# Editing a minibinder against a family 4 glycosyltransferase

The target is a glycosyltransferase family 4 protein from Enterobacteriaceae, possibly a single domain of it: MSHNVIFPMLSISNHGGVRILLQIANSIANKGGRTKIICPKGTYDTRYNISDKVEIIEVGPAISNKICRWFFFTILFPFYVKNNDTVFANFFVTFYASLLSRILFKKIKIVYFIFL

The starting binder has 86 residues: FYIIKILEKIEKVAGRKFSKKMARQILNYLFLDNLLNKKKRKRIVIIPVKDKNGNDKLKIVVFDGDNFERETISVDDVDKLLSIIN

Structure prediction before any mutation:
């Protein structure tokens, strides 16, 4: 049974943590895994090397206020995952979005990705 | 608490103690996760690190009930990563 590997990302930038997440996403997708990056609308930067096999989903309206953007992302994120999907939670907002998703879909797998 | 033991194991694998802010965030998340889900749920923690040659590695910690396992893989070892997280 196939499932999605989900990378919720609040911004796509070239700092070291994001680079590693993108590398993992690319590697899984290039090996044939169903890989999705889910990010707020307007936060995707096309200059980064993301495999064309990775599906990029921009959610919600473009929101300039950071706190409002995070809130809407958290509320909307559960509508984009399903049971047996694996979510790479990597930031406190995405940790909470993942937990909210698991209330709806009990079989979601959450990977706690911690940047030092 | 069980979640405090989880944090301590993660810090040991990372090789350092987390800042007060980071530790609080992790504990809050683990507390909510434990409250909303059964304590026995498998938990997977990944810590990206660089080895001495500058190569990107993933330190992976798996908590399965009372069992604790850890493994270090290359960031490019997709088959191993997928086998661990499934």
């Amino acid at each position: 049974m196939s499932h999605n590997v989900i990378f919720p990302m609040l911004s796509i930038s070239n700092h070291g943590g994001v680079r590693i997440l993108l590398q993992i996403a690319n590697s899984i997708a290039n090996k044939g895994g169903r890989t999705k990056i889910i990010c707020p609308k307007g936060t995707y930067d096309t200059r980064y090397n993301i495999s064309d096999k990775v599906e990029i989903i921009e959610v919600g309206p473009a929101i300039s206020n950071k706190i409002c953007r995070w809130f809407f992302f958290t509320i909307l994120f559960p509508f984009y995952v399903k049971n047996n999907d694996t979510v790479f939670a990597n930031f406190f907002v995405t940790f909470y979005a993942s937990l909210l998703s698991r209330i709806l879909f009990k079989k979601i797998k959450i990977v706690y990705f911690i940047f030092l | 608490f069980y979640i405090i033991k989880i944090l301590e194991k993660i810090e040991k694998v990372a090789g350092r103690k987390f800042s007060k802010k980071m530790a609080r965030q992790i504990l809050n998340y683990l507390f909510l996760d434990n409250l909303l889900n059964k304590k026995k749920r498998k938990r997977i923690v990944i810590i990206p690190v660089k080895d001495k040659n500058g190569n990107d590695k993933l330190k992976i910690v798996v908590f399965d009930g009372d069992n604790f396992e850890r493994e270090t893989i290359s960031v490019d070892d997709v088959d191993k990563l997928l086998s661990i997280i499934n």

The binder's first strand pairs with the target strand running from Lys109 to Phe115, just before the terminal Leu116. On one side, binder helix 2 lies against the target helix bearing Phe92, Phe95, Tyr96, Leu99 and Arg102. On the other, binder helix 3 and nearby residues meet the target helix spanning Arg19 to Lys31.

All structures and effects described here are computed, and none has been confirmed by experiment. Each candidate is compared with the parent, the best design up to that point.

## Y29E/N37D/R41Y

Y29E/N37D/R41Y is predicted to leave binding about the same, so the parent stays. In helix 2, Glu29 keeps the tyrosine's contact with target Phe95 but loses Leu99 and Tyr112. Binder Tyr41 hydrogen-bonds to target Arg102, replacing a like-charge pairing, which may offset the lost packing. Asp37 remains peripheral.

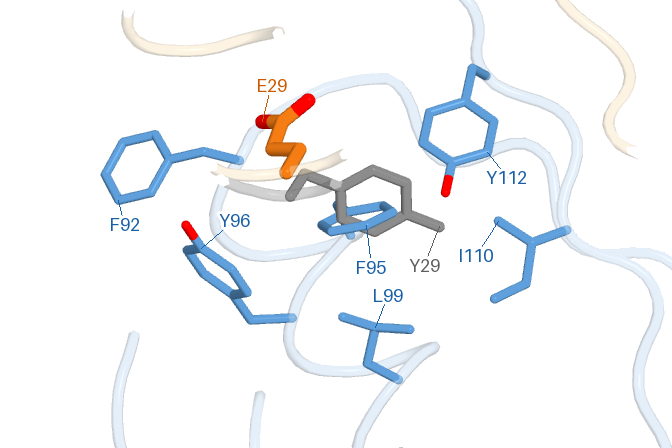
Y29E beside target Phe95, Leu99 and Tyr112, with the old side chain gray, the new one orange and target residues blue. In every panel, a dashed line is a polar contact in that particular model; only those that persist from model to model count as bonds in the text.

## L36V/V45A

L36V/V45A is computed to be neutral and is not kept. Binder Val36 still reaches target Ile103 and adds Arg102, while Ala45, on the pairing strand, only grazes target Tyr112 and Ile114. Smaller nonpolar side chains appear tolerable here.

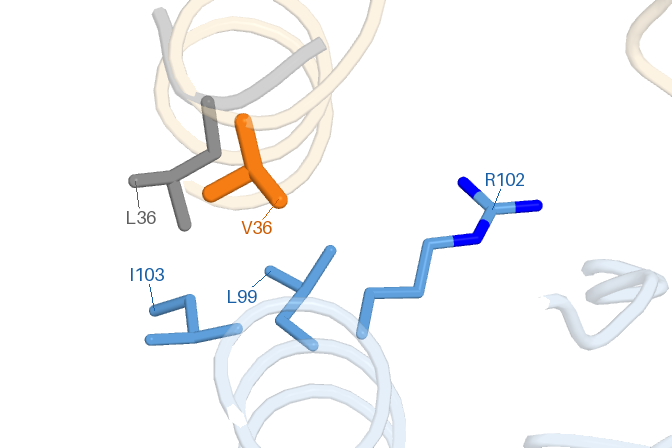
L36V with target Leu99, Arg102 and Ile103.

## I26K/R43K/V75L

No appreciable change is expected from I26K/R43K/V75L, and the parent stands. Binder Lys26 gains a hydrogen bond to the backbone of target Phe115, but Lys43 gives up the arginine's contact with Tyr112. Loop residue Leu75 covers target Gln23 and Ile24 as valine did. Gains and losses may cancel.

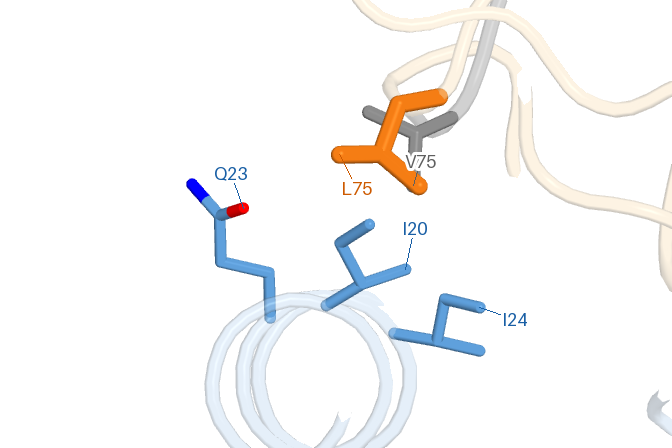
V75L with target Ile20, Gln23 and Ile24.

## K21F/L81F

The K21F/L81F candidate is predicted to bind more tightly and becomes the parent. In helix 2, a lysine with no lasting contact gives way to a ring resting on target Phe92. In helix 3, Phe81 reaches target Ile24 and Phe88, where leucine made only glancing contact. Binder Gln25 also gains a hydrogen bond to target Tyr96. Both rings plausibly bury nonpolar surface, though their contributions cannot be separated.

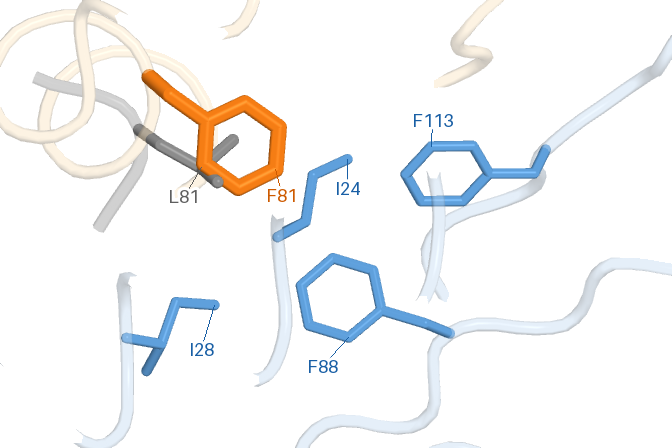
L81F among target Ile24, Ile28, Phe88 and Phe113.

## R16A/V45E

R16A/V45E is expected to hurt considerably and is dropped. Ala16 loses the binder loop's arginine contact with target Leu116. Glu45 still lies against target Tyr112 and Ile114, but places a carboxylate on a largely nonpolar surface. Since alanine was tolerated at 45, the cost there would more likely come from burying charge than from losing valine.

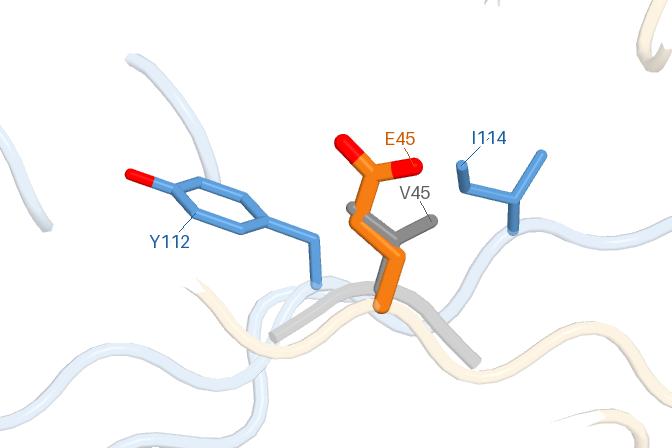
V45E against target Tyr112 and Ile114.

## Q25W/R41M

Q25W/R41M is computed to be unfavorable, leaving the parent in place. Binder Trp25 retains contact with target Phe92 but loses the hydrogen bond to Tyr96, and nearby Phe21 parts from target Phe92. Met41 touches target Arg102 but cannot donate the arginine's hydrogen bond to the Lys106 backbone. Either edit could be responsible.

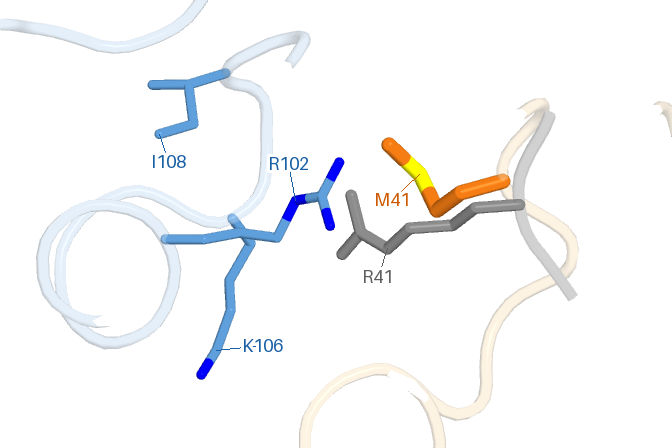
R41M near target Arg102, Lys106 and Ile108.

## F18G/F21I

F18G/F21I is predicted to diminish binding sharply and is set aside. Binder Phe18 covered target Ile114 and Leu116, and Phe21 covered Phe92; neither replacement holds a contact. Binder Met22 and Ile26 now meet target Ile114, but apparently cannot make up for the missing rings.

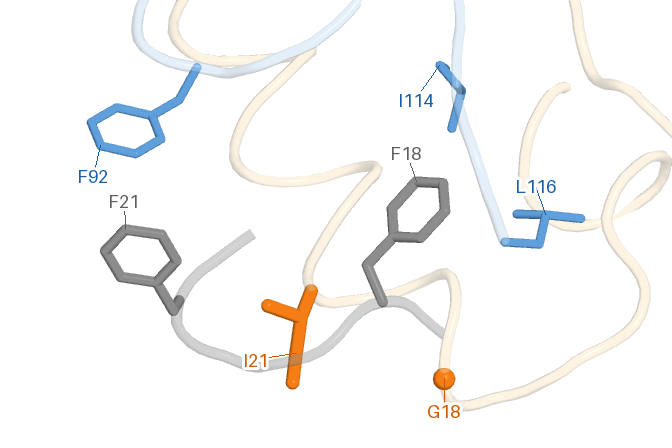
F18G and F21I with target Phe92, Ile114 and Leu116.

## R41W/D56W

Much weaker binding is predicted for R41W/D56W, so it is discarded. On the second strand, Trp56 still touches target Ile20 but forfeits the aspartate's salt bridge with Arg19. Trp41 lies against target Arg102 without bonding to the Lys106 backbone. An earlier candidate tolerated an aromatic residue at 41, which points tentatively to the lost salt bridge.

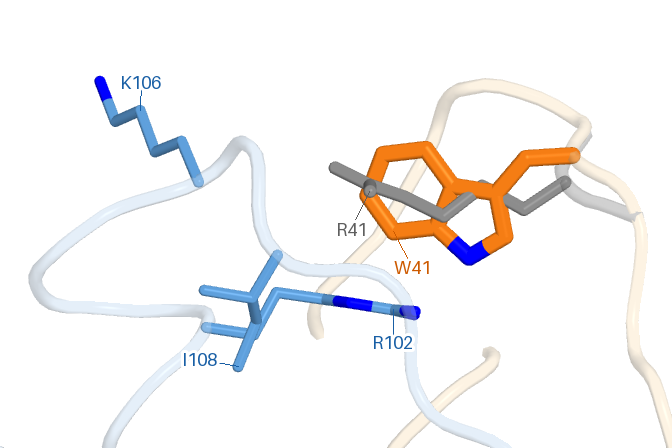
R41W near target Arg102, Lys106 and Ile108.

## D33V/I85Q

D33V/I85Q is computed to be strongly unfavorable and is not adopted. In helix 2, Val33 trades contact with target Leu99 and a salt bridge to Arg102 for contact with Phe95. Polar Gln85, in helix 3, loses the packing on target Phe88 and the backbone hydrogen bond to Lys109. The binder also shifts position, perhaps because it is loosened on both sides of the paired strands.

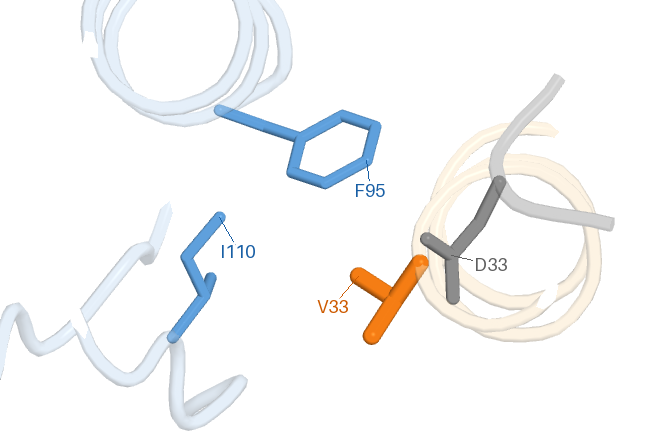
D33V with target Phe95 and Ile110, the old binder overlaid on the new pose.

## Y29M/P48V/V49T

Y29M/P48V/V49T is predicted to boost binding, and all three edits carry forward. Proline has no backbone NH to donate; with valine at 48, the binder strand gains backbone hydrogen bonds to target Ile114 and Leu116 while still touching Phe113 and Phe115. Thr49 settles against target Leu116. Met29 keeps target Phe95, Leu99 and Tyr112, and binder Asn28 now hydrogen-bonds to target Tyr96. Longer strand pairing is an attractive explanation, although P48V is not tested alone.

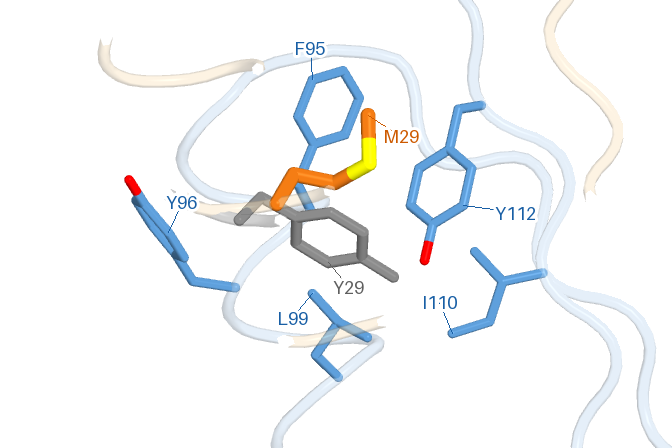
Y29M among target Phe95, Tyr96, Leu99 and Tyr112.

## Q25W/F81K

Q25W/F81K is expected to hurt badly, and the parent remains. Binder Trp25 touches target Phe92 and Tyr96, but the hydrogen bonds to Tyr96 from positions 25 and 28 disappear. Lys81 abandons target Ile24 and Ile28, a hydrophobic patch ill suited to a charged group.

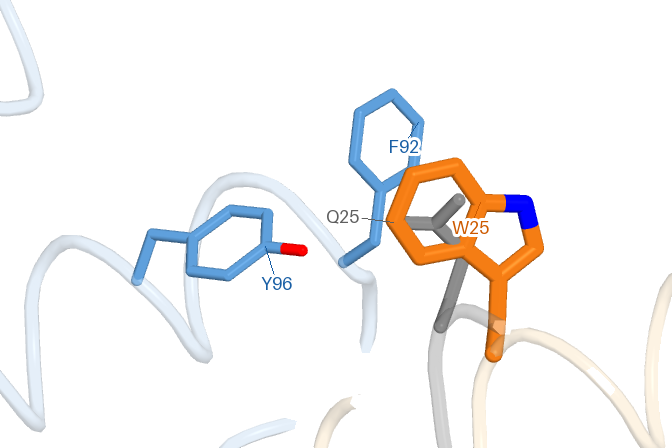
Q25W beside target Phe92 and Tyr96.

## R41Q/V48L

The R41Q/V48L candidate is predicted to bind far more weakly and is dropped. Binder Gln41 hydrogen-bonds to target Arg102 instead of the Lys106 backbone. Leu48 reaches target Ile20 but loses Phe113 and the backbone bond to Leu116. Leucine is longer and less strand-favoring than valine, so it may fray the end of the pairing.

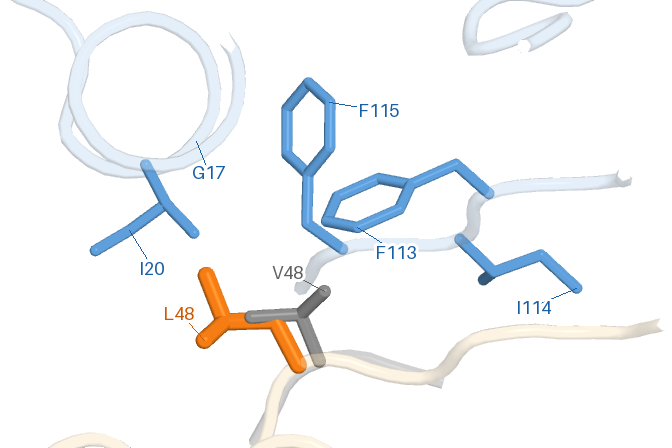
V48L with target Ile20, Phe113, Ile114 and Phe115.

## V45Y/L58M

V45Y/L58M is predicted to diminish binding and is not kept. Binder Tyr45 contacts target Tyr112 but no longer Ile114, while Met58, on the second strand, reaches target Ile20. Alanine also largely gave up Ile114 without apparent cost, so any penalty at 45 may instead reflect the ring's bulk.

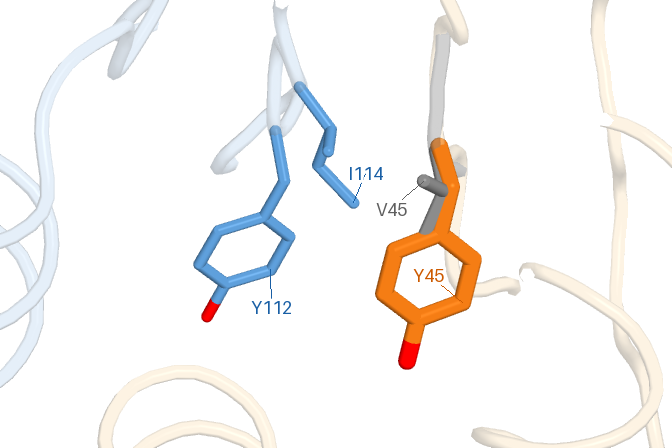
V45Y beside target Tyr112 and Ile114.

## F18L/R41E/I44L

F18L/R41E/I44L is computed to be highly unfavorable, so the parent holds. Binder Leu18 keeps target Leu116 but loses Ile114. Glu41 forms a salt bridge with target Arg102, which does not rescue the candidate. Leu44 preserves the packing on target Val111 and the backbone pairing with Tyr112. These modest contact changes do not fully explain so large a decline.

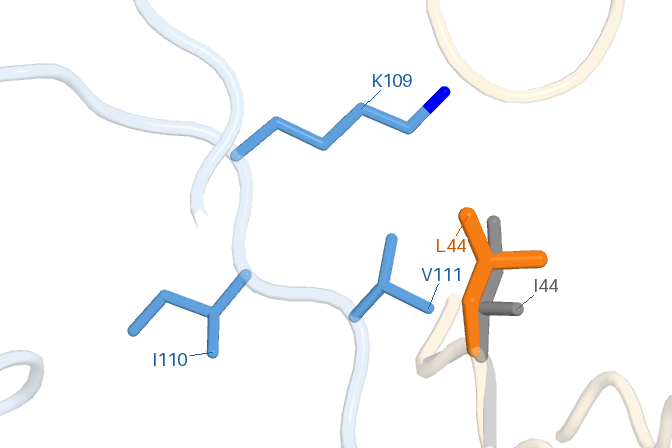
I44L with target Lys109, Ile110 and Val111.

## L32M/F81L/I85L

L32M/F81L/I85L is expected to hurt substantially and is discarded. Binder Met32 only skims target Tyr96 and Leu99, and Leu81 likewise withdraws from target Ile24 and Ile28. Leu85 keeps target Phe88 but loses Val5 and Ile28. Every replacement is hydrophobic, suggesting that shape matters as well as polarity.

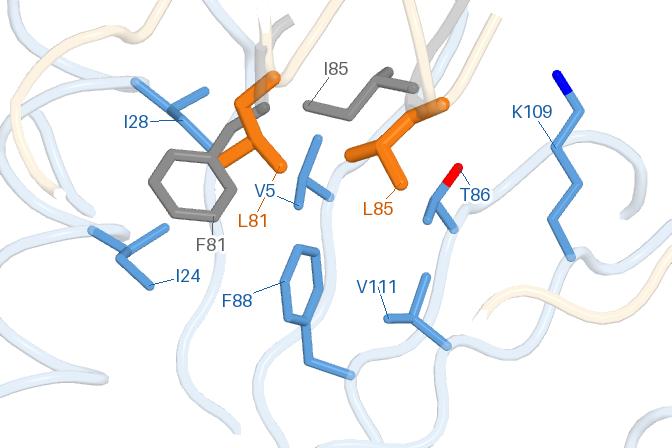
I85L and F81L with target Val5, Ile24, Ile28 and Phe88.

## R43M/I46L

Binding is predicted to weaken greatly with R43M/I46L, which is set aside. Binder Met43 gains contact with target Tyr112. Leu46 retains the backbone pairing and target Phe113, but exchanges Val111 for Phe88. The contacts offer no clear cause, though losing a strand-favoring, β-branched side chain may contribute.

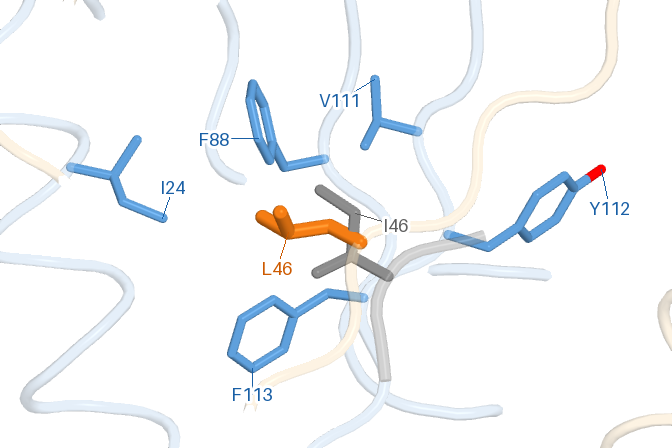
I46L among target Phe88, Val111, Tyr112 and Phe113.

## I3P/I46V

I3P/I46V is expected to help, and both edits are kept. Position 3, in the first helix, makes no sustained target contact before or after. Binder Val46 remains β-branched, pairs with target Tyr112 and Ile114, and touches Phe113, but releases Val111. Elsewhere, binder Asp79 adds packing against target Lys31, while Asp33 loses its salt bridge to target Arg102. The contacts leave the gain largely unexplained.

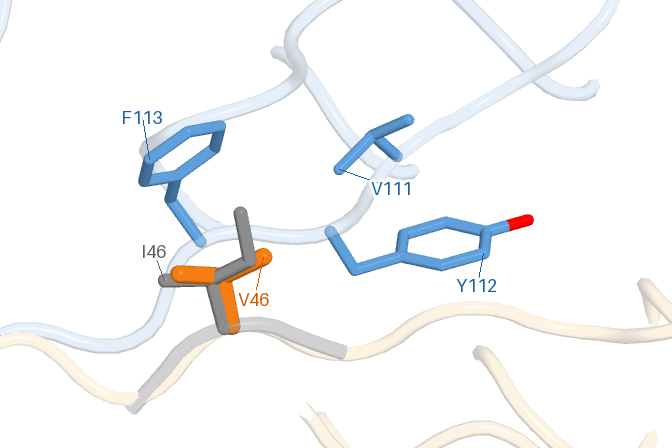
I46V with target Val111, Tyr112 and Phe113.

## The resulting design

The best design carries I3P/K21F/Y29M/I46V/P48V/V49T/L81F. It is predicted to bind much more tightly than the starting binder, with a confidently modelled interface.

Its sequence is: FYPIKILEKIEKVAGRKFSKFMARQILNMLFLDNLLNKKKRKRIVVIVTKDKNGNDKLKIVVFDGDNFERETISVDDVDKFLSIIN

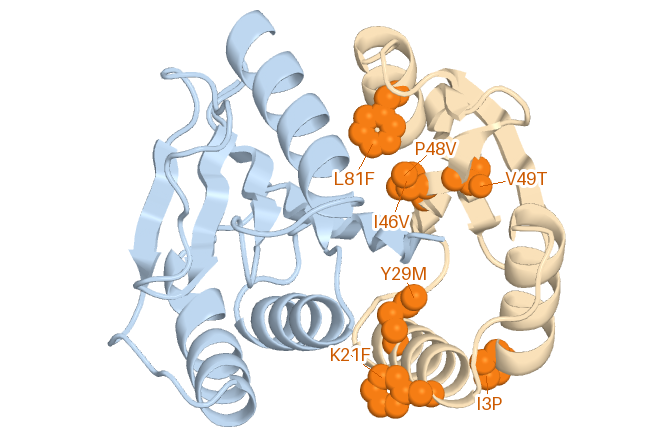
The final complex, with the target pale blue, the binder pale orange and side chains that differ from the start as orange spheres.

## What the target wants

The predictions favor a binder strand, positions 44 to 48, paired with the target backbone from Tyr112 to Leu116. Its side chains are preferably β-branched: isoleucine at 44 and valine at 46 and 48. Position 45 suits a small nonpolar residue.

Around that strand, they favor phenylalanines at binder 18, over target Ile114 and Leu116; at 21, over Phe92; and at 81, beside Phe88. Binder Met29 and Leu32 cover the nonpolar patch around target Leu99, and Ile85 adds packing on target Phe88. Polar partners complete the modelled interface: binder Gln25 and Asn28 for target Tyr96, Asp33 for Tyr112, Asp56 for Arg19, and Asp79 for Lys31.

The computed outcomes argue against charge at binder 45 or 81, bulky rings at 25, 45 or 56, smaller residues at 18, and leucine at 44, 46 or 48. No replacement of binder Arg41 appears in an improved candidate, despite its closeness to target Arg102. Because edits always come in groups, each of these preferences remains an inference.